User: The target is a YbaB/EbfC family nucleoid-associated protein from Bacteria candidate phyla.

Target sequence: MASFGKLGELYKMQKEAREMQKKMKALIIDGESKDGLVVVSINGTQEIEDVSIEDSLLSVDRKDDLIKRLKQAAKAANKKLQKEMMKDMDMGKLKGMLGM

Starting nanobody, numbered sequentially: EVQLVESGGGLVQPGGSLRLSCAASDYIESFAAVGWYRQAPGKGREFVAAILSDGITLYADSVKGRFTISRDNSKNTVYLQMNSLRAEDTAVYYCAALDLGLSPTLYWGQGTQVTVSS

Predicted starting complex, target first:
């Protein structure tokens, strides 16, 4: 059975987790295909918020081209998110994540 | 699914050299860091070296000056050049990739054996 102090710590941790998730969901990162025809928008929790596709890719004959550009855009968005996450992280914290 | 495949391990004499390779199924520049860890028999897995997405390299003190990590984005591969090898470098070497997000995650390869013996 948790002590009274441990219940207070649990509430504080839950509040901080909710605030962090809210902050991360508010962060929006756009990644583009190399030619710019597809843009994928993700939030800081890596959920897709939106996808923009140029009309020229919206035909049965262009399915493989669309898939290629979606993959490019998604990878570009994730790369930008990784870079953004590193901005908020000092070298000591990063070294800790690497087990240094 | 992230897949990392190591190669280049083997048997080498003390003072010798080996070059390890790690090929990734996803673009390696999409990770915050890609690096190497090793595990000697009966010991825990330890950090060896990493290259960050911006090109900064990090090394364990025990390998500084002897090991060099590098990246070739065109081949989607990270390398570990190991020079002046010693018996204590004998271990299974694992490639790992750090993906940042709400819960930072290390993805692991299967490992490649390096044995330094006379």

Reply: All structures and binding outcomes here are computational predictions, and none has been measured.

User: The first step swaps S30I in CDR1. Is predicted binding stronger or weaker?

Reply: Stronger. Serine only grazes the target's K75, N78, K79 and Q82. Isoleucine settles against N78, and the binder's E29 gains a salt bridge to target K75. The larger side chain probably seats the loop better on this helix. S30I joins the baseline, the best design so far.

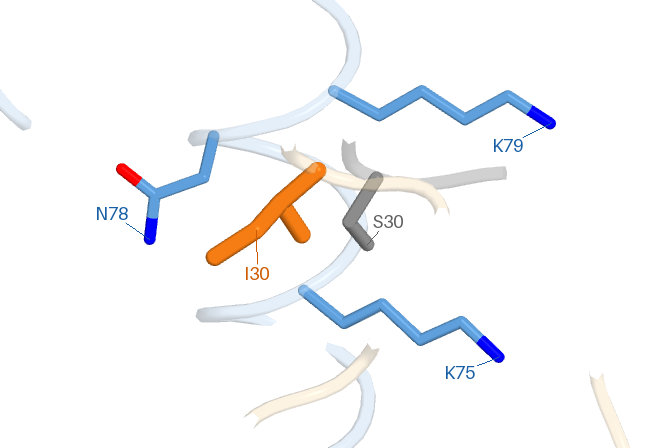
S30I beside target K75, N78 and K79, with the old side chain gray, the new one orange and target residues blue. Each close-up shows one of several predicted models, with close polar atoms joined by dashes; the description keeps to bonds found in a majority of the models.

User: Are S53V in CDR2 and L106Q in CDR3 predicted to help or hurt?

Reply: They help, and both stay. Serine hardly reaches target M86, whereas valine nestles among K79, Q82, K83 and M86. Position 106 remains peripheral, and the binder's L58 and L98 lose contacts. Valine looks the likelier contributor, though it isn't isolated.

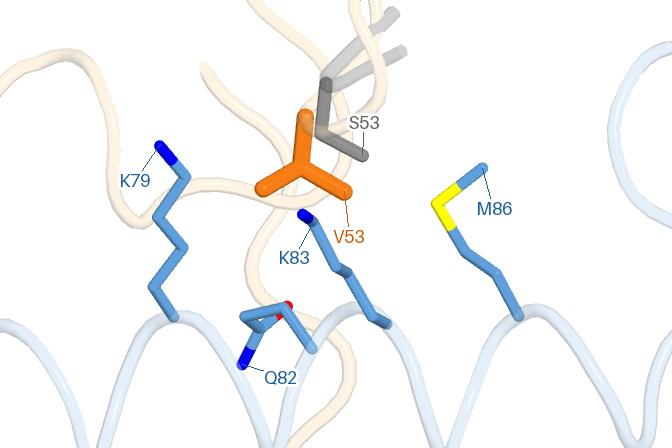
S53V with target K79, Q82, K83 and M86.

User: Is G101F in CDR3 a predicted improvement over the baseline?

Reply: No, a setback. Glycine skims the target's M24 and Q82. Phenylalanine reaches Q46, N78, L81 and Q82, but the binder's I30 loses target K75 and its L102 loses target M20. The ring may displace its neighbors.

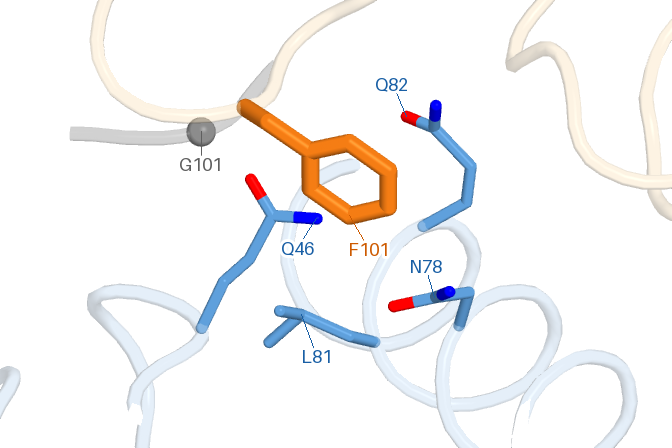
G101F with target Q46, N78, L81 and Q82.

User: With F31Y in CDR1, is binding expected to be stronger or weaker?

Reply: Stronger, so it carries forward. Either ring only brushes target Q82, and the binder's V53 loses target K79, so the contacts don't explain the gain.

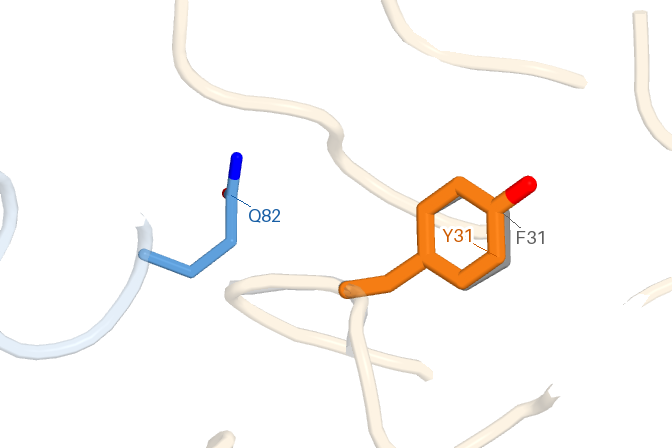
F31Y near target Q82.

User: Does L100F in CDR3 help or hurt the prediction?

Reply: It hurts. Both residues hydrogen-bond through their backbone to target Q82 and lie against M85, M86, M89 and M97. The binder's L58 gains target M91, but its A32 loses target M86. A flat ring may fit these methionines less well than leucine.

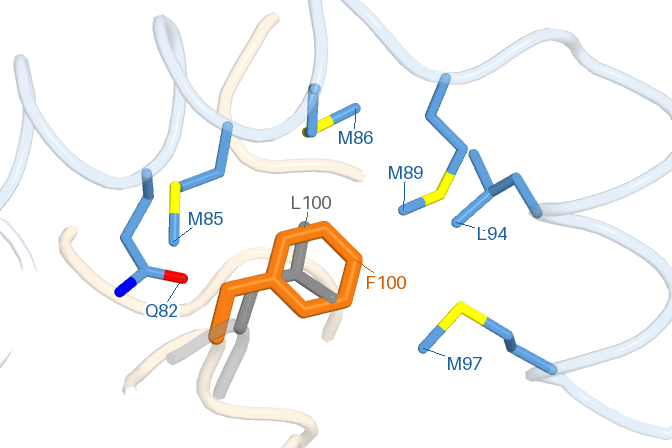
L100F with target Q82, M85, M86, M89, L94 and M97.

User: Does V53I improve on the baseline's predicted binding?

Reply: No, it's on par, and valine stays. Isoleucine keeps the target's K83 and M86 and trades Q82 for K79. Either branched hydrophobic residue seems to suit the spot.

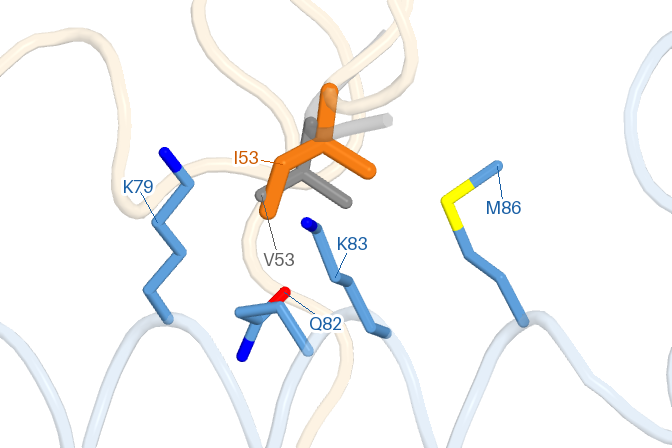
V53I with target K79, Q82, K83 and M86.

User: Do Y59W in CDR2 and G101W make modelled binding stronger or weaker?

Reply: Much weaker. Position 59 scarcely meets target M100 either way. W101 presses against the target's T45 and Q46, while the binder's E29 loses its salt bridge to target K79 and its L100 loses target M97. Crowding at 101 is plausible, though the swaps aren't separated.

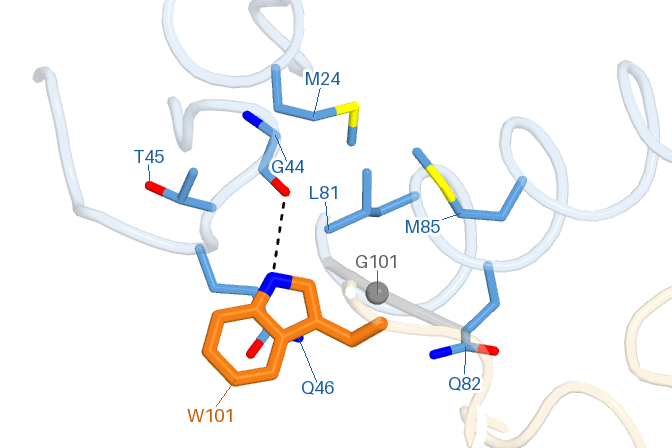
G101W with target M24, G44, T45, Q46, L81, Q82 and M85.

User: Should G101Q help or hurt?

Reply: It's predicted to hurt. Glutamine adds a hydrogen bond to target Q46 that glycine lacks, but that may not repay fitting a long polar side chain here.

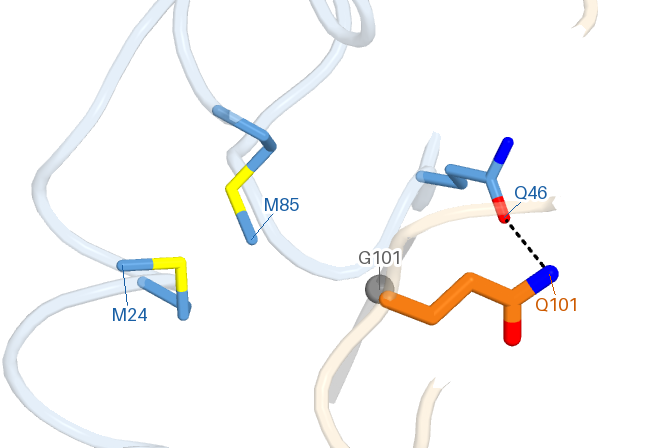
G101Q with target M24, Q46 and M85.

User: Are E29D, I30S and Y31F together a computed improvement?

Reply: No, they lose ground. The shorter D29 keeps the salt bridge to target K79 but loses K75. S30 exchanges packing against target K75 and N78 for a backbone hydrogen bond to N78, and position 31 stays marginal. Two earlier gains are reversed here, so D29's share is unclear.

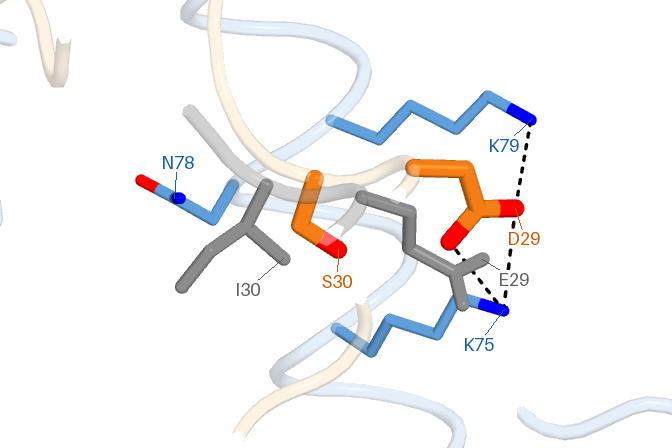
I30S and E29D with target K75, N78 and K79.

User: Is predicted binding stronger or weaker with L100W?

Reply: Far weaker. Tryptophan retains the backbone bond to target Q82 and contact with M85, M89 and M97, but loses M86. Its shape probably suits the methionine cluster poorly.

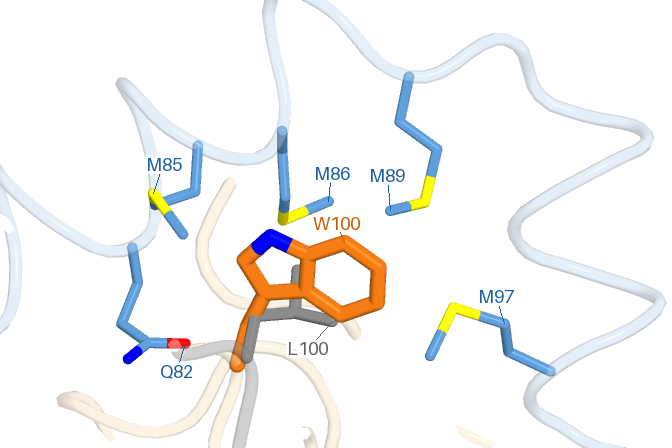
L100W with target Q82, M85, M86, M89 and M97.

User: Do G101A, L102Y and S103P in CDR3 help or hurt in the model?

Reply: They help, and all enter the baseline. Alanine tucks against target Q46. Where leucine meets only target Q21, Y102 spreads across M20, Q21, M24 and T45 and forms a backbone-to-backbone hydrogen bond with G44. Position 103 has no lasting contact either way, though proline might stiffen the loop. The credit belongs to the group.

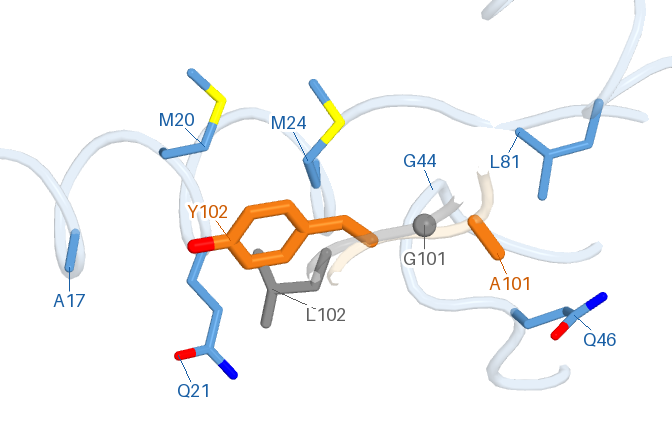
L102Y and G101A with target A17, M20, Q21, M24, G44, Q46 and L81.

User: Are L52W and L58V in CDR2, plus A101Y, a predicted improvement?

Reply: No, a large setback. W52 adds target L98 to M86 and L94, and V58 keeps target M100. Y101 hydrogen-bonds to target Q46 and reaches L81 and Q82. However, the binder's A32 loses target M86 and its backbone bond to Q82, suggesting that the added bulk disturbs the fit.

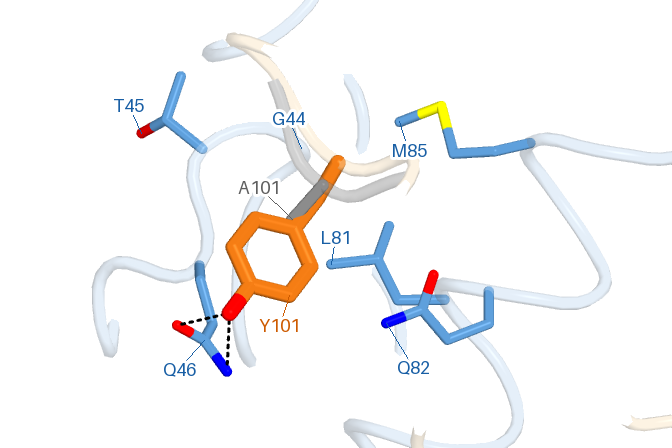
A101Y with target G44, T45, Q46, L81, Q82 and M85.

User: With I30S, D99S and Y102G, is computed binding stronger or weaker?

Reply: Weaker. S99 preserves aspartate's hydrogen bond to target Q82, and G102 keeps the backbone bond to target G44. But tyrosine's broad contact disappears, as does I30's packing against target K75 and N78, which probably explains the decline.

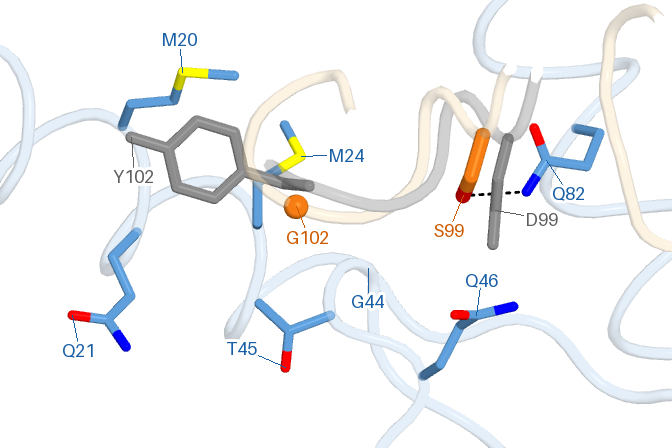
Y102G and D99S with target M20, Q21, M24, G44, T45, Q46 and Q82.

User: Are just I30S and Y102G expected to help or hurt?

Reply: They hurt badly. The same side-chain packing vanishes, and the binder's L100 loses target M97. Backbone bonds from S30 to target Q82 and G102 to target G44 apparently can't compensate. The previous step's milder loss hints that D99S softens the damage.

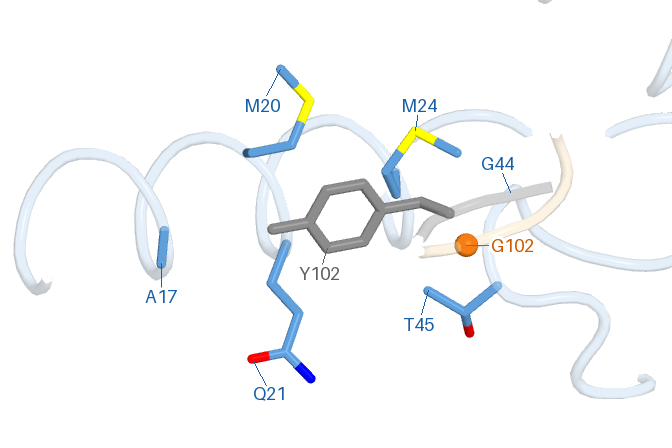
Y102G with target A17, M20, Q21, M24, G44 and T45.

User: Do Y27W in CDR1, D54S in CDR2 and L98Y in CDR3 improve the prediction?

Reply: No, it's about level, so the baseline stands. W27 extends from target K75 to K71 and A74, Y98 firms up contact with target M97 and L98, and S54 gives up a faint touch on target M86. The binder's V53 and P104 lose target M86 and M97 respectively, perhaps cancelling the gains.

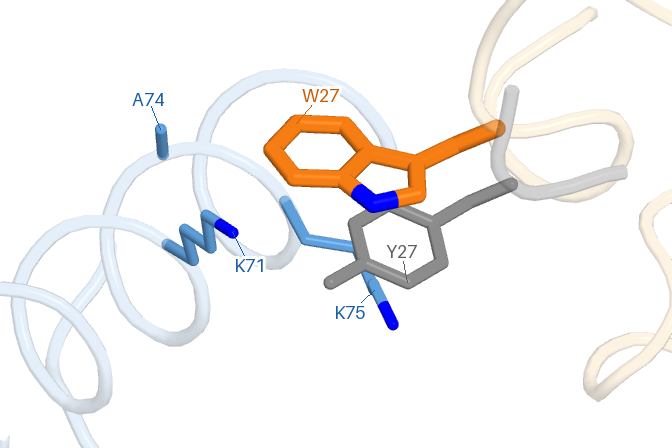
Y27W with target K71, A74 and K75.

User: Do I30F and L100M give stronger or weaker predicted binding?

Reply: Much weaker. F30 keeps target K75 and N78 and adds a backbone bond to Q82. The binder's M100 retains most of leucine's contacts, but both it and V53 lose target M86. That loss may matter, though neither swap is isolated.

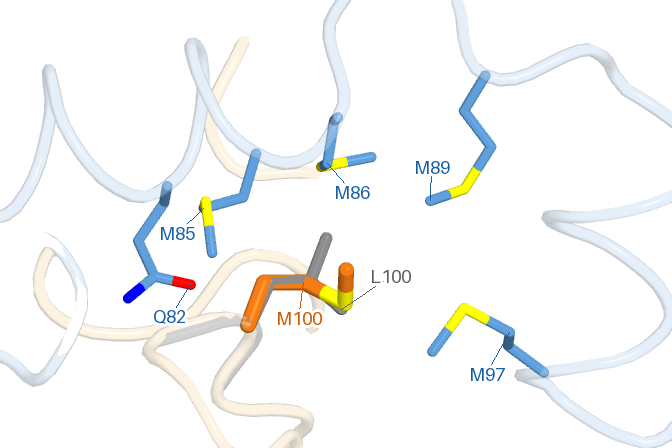
L100M with target Q82, M85, M86, M89 and M97.

User: Do D99T and L100Y help or hurt modelled binding?

Reply: They hurt considerably. Threonine drops the hydrogen bond to target Q82, tyrosine loses target M86, and the binder's Y102 slips off target T45. This is consistent with a preference for leucine at 100.

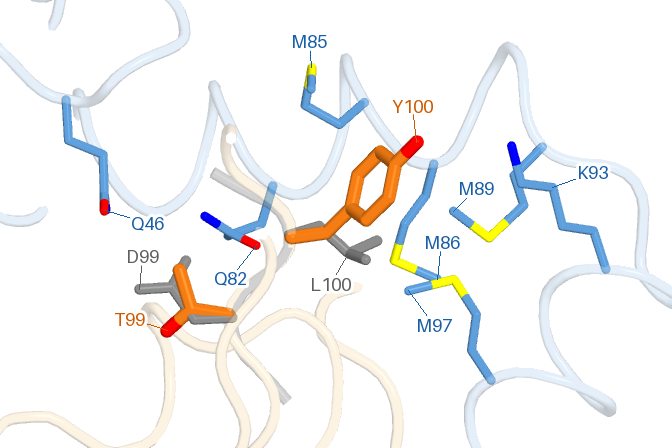
L100Y and D99T with target Q46, Q82, M85, M86, M89, K93 and M97.

User: Are L98R, D99E and L100F a predicted improvement?

Reply: No, they fall far behind. R98 replaces light contacts with a hydrogen bond to target M97's backbone, E99 bonds to target Q46 instead of Q82, and F100 trades target M89 for L94. The binder's A32 also loses its bond to target Q82. F100 is unfavorable alone, and a charge beside this hydrophobic patch may add to the cost.

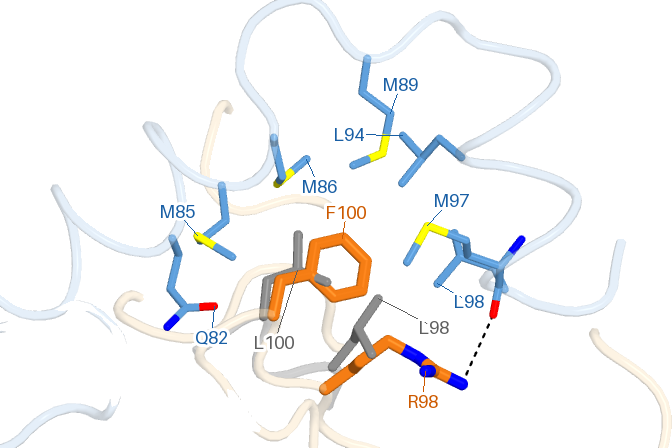
L100F and L98R with target Q82, M85, M86, M89, L94, M97 and L98.

User: Is binding expected to be stronger or weaker with I30S and V53D?

Reply: Weaker. Serine pulls back from target K75 and N78. Aspartate merely skirts target Q82 and K83, forming no salt bridge despite the nearby lysines, and the binder's L52 loses target M86. Both positions seem to favor hydrophobic packing.

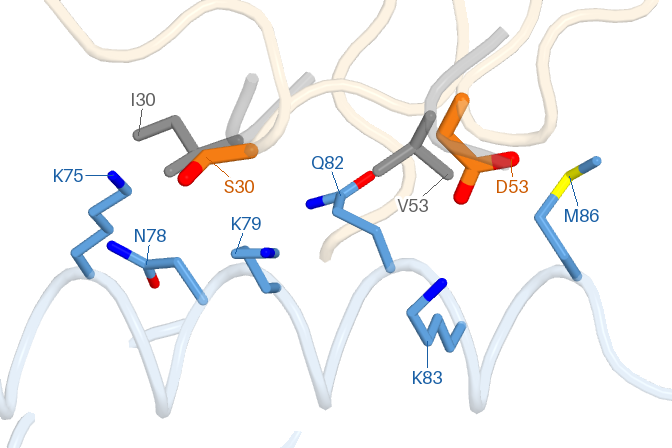
V53D and I30S with target K75, N78, K79, Q82, K83 and M86.

User: Which design is best overall?

Reply: The one carrying S30I, F31Y, S53V, G101A, L102Y, S103P and L106Q. It has a confidently modelled interface and far better predicted binding than the start.

Final sequence: EVQLVESGGGLVQPGGSLRLSCAASDYIEIYAAVGWYRQAPGKGREFVAAILVDGITLYADSVKGRFTISRDNSKNTVYLQMNSLRAEDTAVYYCAALDLAYPPTQYWGQGTQVTVSS

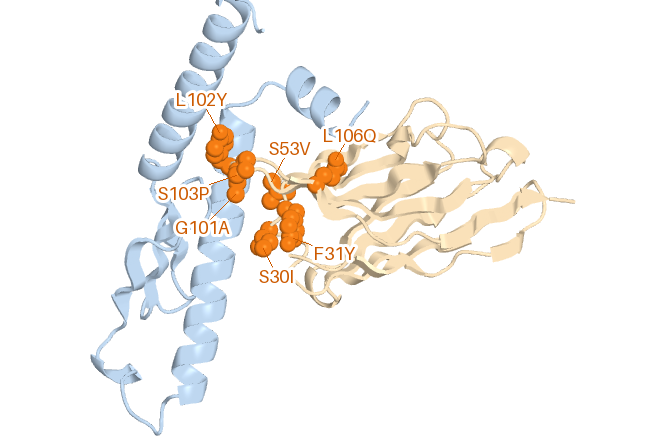
The final complex, with the target pale blue, the binder pale orange and side chains that differ from the start as orange spheres.

User: What does this target want from a binder?

Reply: The predictions favor well-fitted hydrophobic side chains supported by hydrogen bonds. The binder's L100 sits among target M85, M86, M89 and M97, while its A32, D99 and L100 bond to target Q82. Its Y37, F47, L52 and L58 cover the target's hydrophobic tail.

Along the target's lysine-rich helix, the favored residues are glutamate at 29 for salt bridges, isoleucine at 30, and valine or isoleucine at 53. Tyrosine is preferred at 31, for unclear reasons. A small residue at 101 alongside tyrosine at 102 suits the surface around target M20, M24 and G44.

The predictions argue against aromatics at 100, large residues at 101, and stripping the packing from 30, 53 or 102. An extra contact or hydrogen bond is no guarantee of a predicted gain, especially when neighboring residues lose theirs.